Interviewer: How does the starting design, a 77-residue minibinder, sit on its target, a tail assembly chaperone E/41/14-like protein from Burkholderiaceae?

Target sequence: MSQSEEKVITLDVPLSLGDALKYESIMLREPTVDELDRSTQTAGSIYAVNAALISMVSSIPLTLIRKLGKTKYEEAVAYLKGFDWTPPKDDAKAPVKTVVLKKPITLNGDNRTYDSIALSEPTVEQLDQSAQVEGTAYACNAELISLVSGVPLAVVRKMGKSSYEEATAFLSGFTWAPPQSGETSETGAPTLPTSSDGDLTPSAA

Starting binder: QSFIKRLKKRFRRFFMFEFARLQSGDFDEEKAFERLSAGFTPEQRRRFRRELREMVRKYRSGEMDSHELEAKYKNLQ

The two are predicted to dock like this:
Amino acid sequence: MSQSEEKVITLDVPLSLGDALKYESIMLREPTVDELDRSTQTAGSIYAVNAALISMVSSIPLTLIRKLGKTKYEEAVAYLKGFDWTPPKDDAKAPVKTVVLKKPITLNGDNRTYDSIALSEPTVEQLDQSAQVEGTAYACNAELISLVSGVPLAVVRKMGKSSYEEATAFLSGFTWAPPQSGETSETGAPTLPTSSDGDLTPSAA
Amino acid sequence: QSFIKRLKKRFRRFFMFEFARLQSGDFDEEKAFERLSAGFTPEQRRRFRRELREMVRKYRSGEMDSHELEAKYKNLQ
Repeated sequence: MSQSEEKVITLDVPLSLGDALKYESIMLREPTVDELDRSTQTAGSIYAVNAALISMVSSIPLTLIRKLGKTKYEEAVAYLKGFDWTPPKDDAKAPVKTVVLKKPITLNGDNRTYDSIALSEPTVEQLDQSAQVEGTAYACNAELISLVSGVPLAVVRKMGKSSYEEATAFLSGFTWAPPQSGETSETGAPTLPTSSDGDLTPSAA
Repeated sequence: QSFIKRLKKRFRRFFMFEFARLQSGDFDEEKAFERLSAGFTPEQRRRFRRELREMVRKYRSGEMDSHELEAKYKNLQ
């Protein structure tokens, strides 16, 4: 089940700023990691945060998006929420993963095009470096994806929400749980536990 | 003041390291709480447990998505 690549919301009353800017519709697409990160930093209520995201995705000025009626705002938010990644059934843990990008990404001044992100288990150094990034979890996880994959951070920050969630789900799946009485894995255990007692647990600071 | 800063950092770590398990349905709230509440006093642990439980409830019910929850806990007072 996939979300449509684009959505057009036709407005009952156009949004306008003077005579030069007039918007009769809102065009939306999947938000990028960069847009999610920046909108999350918006002060105010959830309405302010979501308005900032709609503005960034639609390229319509925020002051105009803040004038949307509630029903059109809710329609926009519902569409943007639909870019969740859903893990496949019976998704066995693999040591590596390739996240295929829905749209290839090219950086300005570089002829290289990125169409996939190759991931493996993060090292302690990579986890430490990513956790030191200031900002949101989007910023920290974008750094981790970049460190693990070797893909430039600018490219990672252009990933769509669903690809980002696929990547972070894989990276956070490398956890060790101590054996429990009564939950013994018999024959065919695929991996040995790590010696670490807990990965990525928060510490003071 | 400094507790609120620490609480925000613990929710950031939750979104970094635990949230994918919540999305996939193999989330163990008690284990996540124990990992994330290290170094808190008993009063601080009680506050953190309430906030974590409420966040999980809002996500599972569909009241808030991940983007909205991140924003809420970044602006926690």

Designer: Every structure and binding outcome here is a computed prediction, with no assay behind it. The binder leans on two helices. On helix 1, R12 hydrogen-bonds to the target's backbone, M16 lies against target A137 and C140, and Q23 bonds to target E165. On helix 4, H67 nestles against target L36 and L53, E68 pairs with target K81, and E70, A71 and K74 cover a patch around target T40 and A137.

Interviewer: The first round combines R12→K and D26→K. Is that a tighter or a looser binder?

Designer: Tighter, as predicted, so both substitutions enter the baseline, our best design so far. R12 bonds to the backbone of target A131, V133 and G135; the lysine keeps the latter two. In a binder loop, D26 has no lasting partner, while K26 forms a salt bridge with target D91. That charge pairing may help, but neither substitution is tested alone.

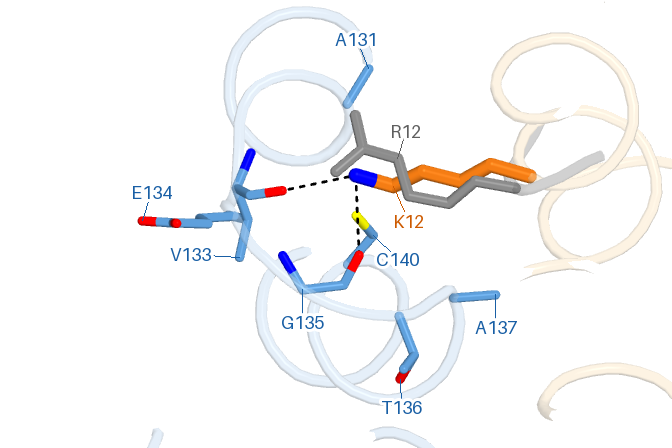
R12→K beside target A131, V133 and G135, with the old side chain gray, the new one orange and target residues blue. Only one of the repeated predictions is pictured each time, with dashes for its possible hydrogen bonds; the description keeps to bonds found in a majority of the models.

Interviewer: Would H67→F impair recognition of the target?

Designer: Yes, predicted recognition suffers, and H67 stays. The histidine hydrogen-bonds to target S39 and T40 while touching L36, V49 and L53. Phenylalanine keeps those nonpolar neighbors, but its ring cannot make the bonds, suggesting that this site needs polarity as well as shape.

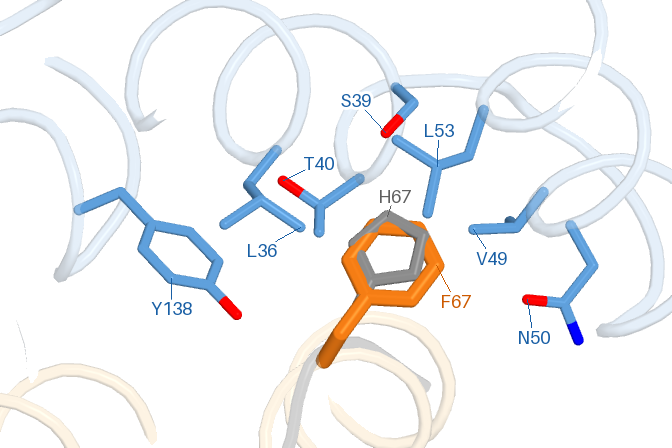
H67→F among target L36, S39, T40, V49 and L53.

Interviewer: Does E68→R with K74→R retain, exceed or fall short of the baseline's binding?

Designer: It falls far short in the prediction and is dropped. In the baseline, E68 engages target I46, N50 and K81, and K74 touches target Q41 and T136. The variant cannot be placed reliably, so its contacts are unknown. A long, positive arginine facing target K81 is a plausible problem, though the two effects cannot be separated.

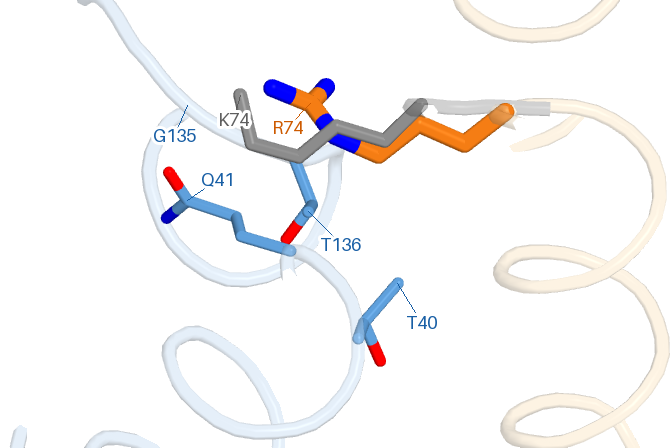
K74→R near target T40, Q41, G135 and T136.

Interviewer: Does E34→N make a better or a worse binder?

Designer: Neither; modelled binding stays comparable, and E34 remains. Neither side chain holds a contact with the target from this helix 2 position, which probably explains why losing the charge matters little.

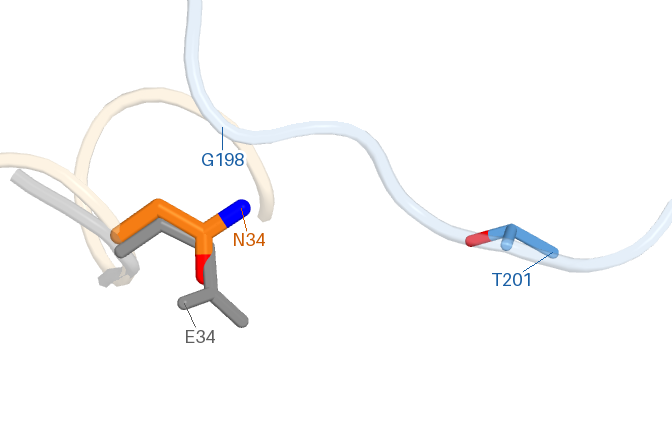
E34→N shown with target G198 and T201.

Interviewer: Is E70→Q predicted to strengthen or weaken binding?

Designer: It is predicted to strengthen it, and joins the baseline. E70 touches target T40 and T136 through Y138, bonding to the backbone of A137. Q70 concentrates on target Y138, lying against it and hydrogen-bonding to it. A neutral amide, able to donate as well as accept, may suit that spot. However, the binder also shifts and loses the bridge to target D91, so the cause may not be purely local.

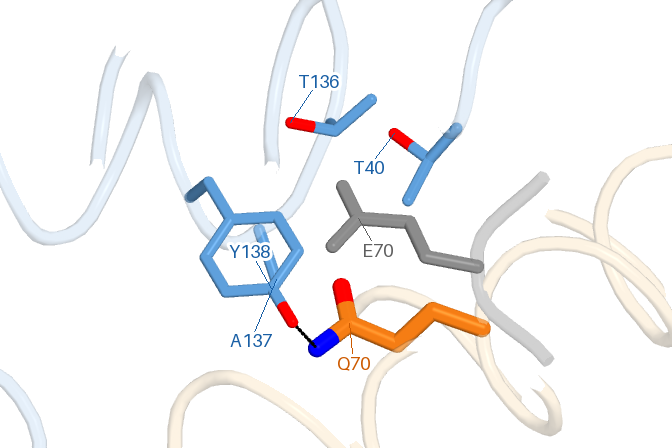
E70→Q beside target T40, T136, A137 and Y138.

Interviewer: Relative to that baseline, is E68→N tighter or looser?

Designer: Neither; computed affinity is about the same, so E68 stays. With a shift in pose, asparagine still touches target I46 and bonds to N50, but gives up the salt bridge to K81. That bridge appears dispensable, although a regained bond from binder H67 to target T40 may compensate.

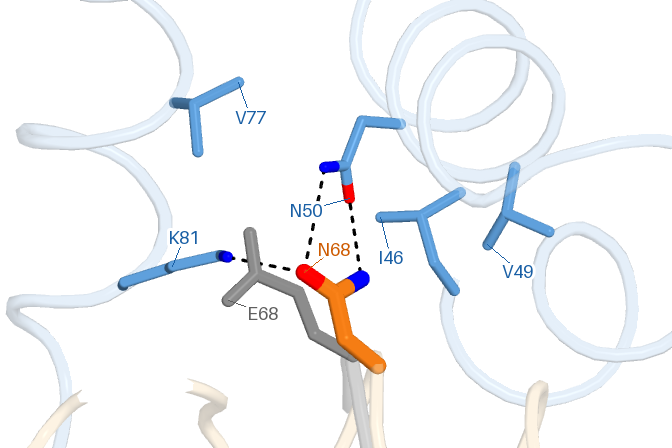
E68→N near target I46, N50 and K81.

Interviewer: Suppose I say R6→N impairs recognition. True?

Designer: Not true; predicted recognition holds steady, and the baseline is unchanged. R6, on helix 1, only grazes target D199, and asparagine finds no regular partner. There seems to be little to lose here.

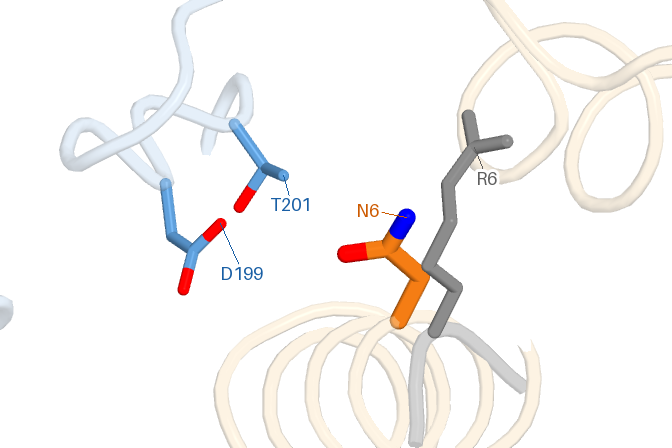
R6→N shown with target D199 and T201.

Interviewer: The next round pairs D65→N with Q70→N. Does it match, exceed or fall short of the baseline?

Designer: Its expected binding falls short, so neither is kept. Binder loop residue 65 still touches target K81, but without a complementary negative charge. N70, one carbon shorter than glutamine, still touches target Y138 but loses the hydrogen bond. Either loss could be responsible, despite new bonds from binder S66 to target K161 and E165.

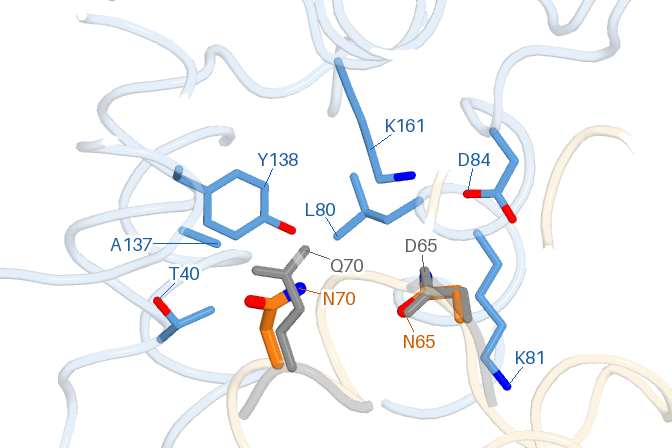
Q70→N and D65→N with target K81, D84, Y138 and K161.

Interviewer: Would E63→L together with E68→W give a better or a worse binder?

Designer: A far worse one, by prediction, and both are discarded. Loop residue E63 bonds to target K81 through its backbone, which leucine could in principle also do. Tryptophan may be too bulky for E68's place among target I46, N50 and K81. That remains a guess, since the substitutions come together and yield no trustworthy pose.

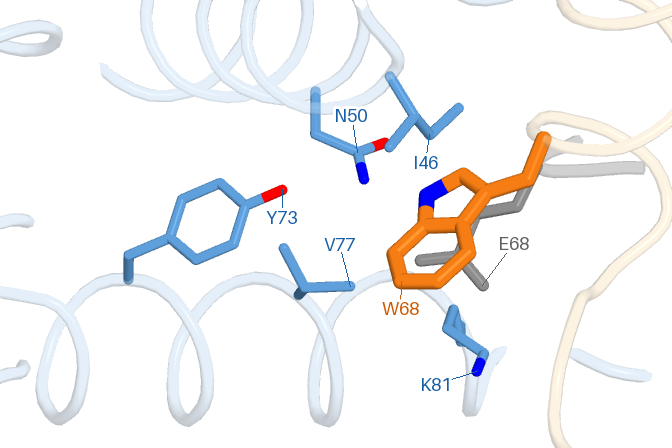
E68→W among target I46, N50, V77 and K81.

Interviewer: Should K8→R with S66→A strengthen or weaken binding?

Designer: Neither; predicted binding is about level, and the baseline stands. Position 8 on helix 1 has no persistent contact either way. S66 on helix 4 only brushes target Y138, K161 and E165, and alanine still brushes Y138. The pose moves, but the serine hydroxyl looks unnecessary.

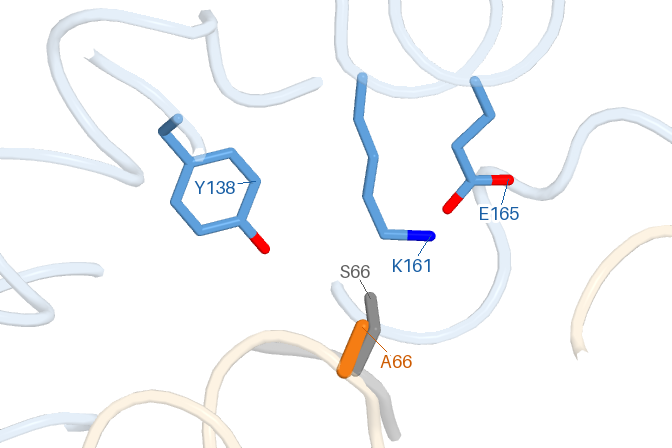
S66→A near target Y138, K161 and E165.

Interviewer: And D65→Y, tighter or looser?

Designer: Looser in the prediction, so D65 stays. Both side chains rest against target K81, but with tyrosine the binder shifts, and its E63 loses the backbone bond to that lysine. With position 65 changed alone, the likely reading is that a small acid suits this positive neighbor better than a large neutral ring.

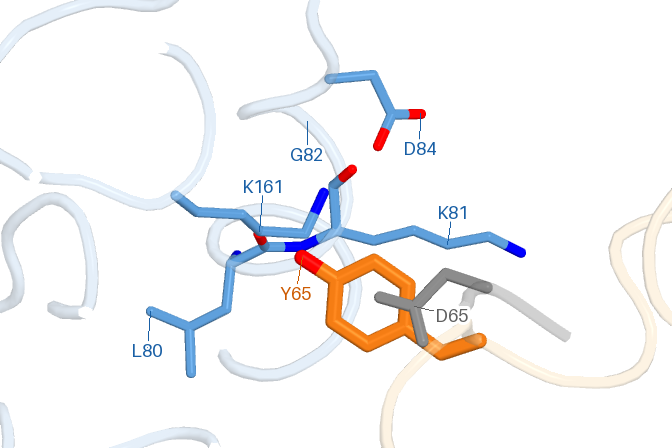
D65→Y beside target K81, D84 and K161.

Interviewer: Is it true that Q23→R would impair recognition?

Designer: No, modelled recognition stays steady, and Q23 is retained. Both residues bond to the backbone of target W85, and arginine turns the hydrogen bond with target E165 into a salt bridge. Contacts lost elsewhere, including binder K12 against target A137, may offset it. An added charge pair need not bring a net gain.

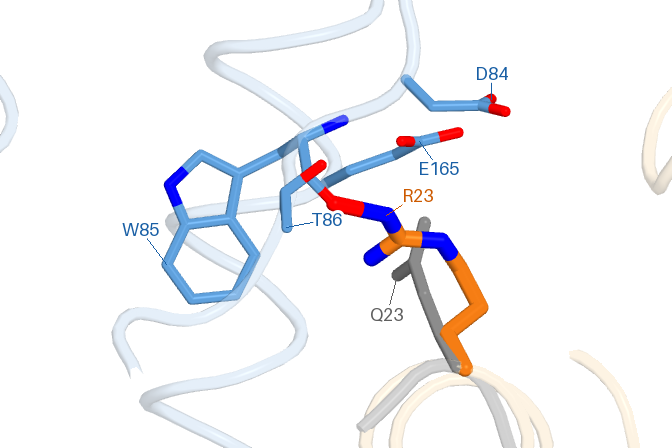
Q23→R beside target W85 and E165.

Interviewer: Does F15→L retain the baseline's binding, exceed it or fall short?

Designer: It is predicted to fall short, so F15 stays. Either residue merely skims target A137 and N141 from helix 1, so the direct contacts don't explain this. The pose shifts, and binder Q70 loses its bond to target Y138; perhaps the ring helps hold the binder's helices in position.

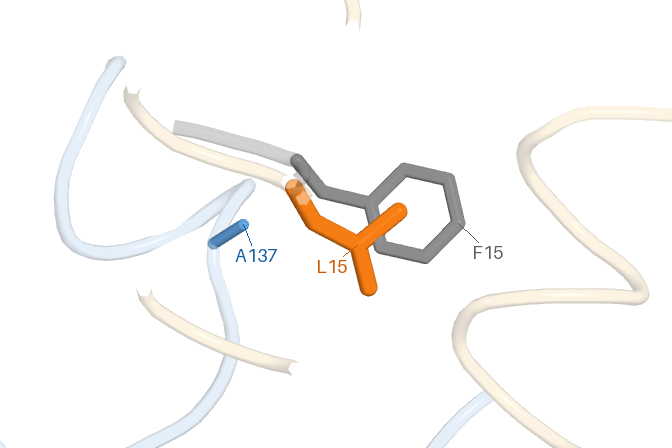
F15→L near target A137.

Interviewer: How about K26→E with D65→I, better or worse?

Designer: Far worse in computed binding, and neither is carried forward. No dependable placement emerges. K26 has no stable contact in this baseline, but it pairs with target D91 in some designs, and glutamate might repel that acid. Isoleucine also removes the negative charge beside target K81. Either or both could matter.

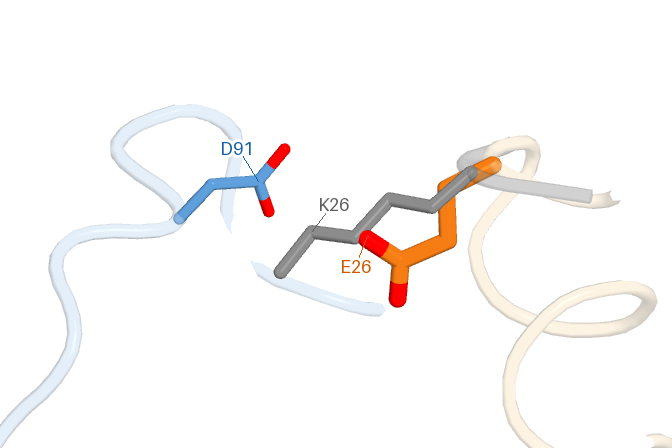
K26→E near target D91, with the variant laid onto the earlier design's pose.

Interviewer: Is K74→Y expected to strengthen or weaken binding?

Designer: It is expected to strengthen it, and becomes the baseline. K74 touches only target Q41 at this stage, whereas tyrosine spans target T40, Q41, G135 and T136. Its broad ring plausibly covers that patch better than a flexible lysine. As the pose adjusts, binder D65 gains a salt bridge with target K161, and binder N75 bonds to the backbone of target T42.

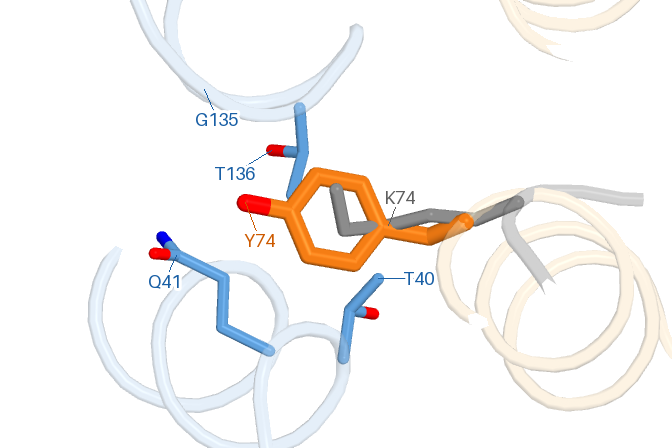
K74→Y beside target T40, Q41, G135 and T136.

Interviewer: Which design is best overall?

Designer: The one carrying R12→K, D26→K, E70→Q and K74→Y. It is predicted to bind far better than the start, with a confidently modelled interface.

Its sequence is: QSFIKRLKKRFKRFFMFEFARLQSGKFDEEKAFERLSAGFTPEQRRRFRRELREMVRKYRSGEMDSHELQAKYYNLQ

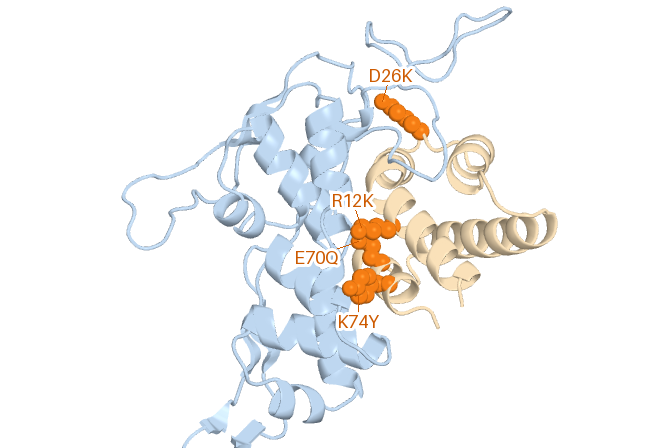
The whole final complex, with the target pale blue, the binder pale orange and side chains that differ from the start as orange spheres.

Interviewer: So what does this target want from a binder?

Designer: On helix 4, the predictions favor a polar ring, H67, beside target S39; glutamine at 70, long enough to bond to target Y138; and tyrosine at 74, spread across target Q41 and T136. Position 68 accepts glutamate or asparagine, both bonding to target N50.

On helix 1, the favored design has K12 bonding to the target's backbone, nonpolar M16 against target A137 and C140, and glutamine at 23 facing target E165, where arginine also serves. In the loops, it has aspartate at 65 between target K81 and K161, and lysine at 26 near target D91, though the gain from K26 is inseparable from that of K12.

The predictions argue against phenylalanine at 67, leucine at 15 and giving up the acid at 65. More tentatively, since the evidence comes from paired substitutions, they discourage bulky side chains at 68, a shorter amide at 70 and a negative charge at 26.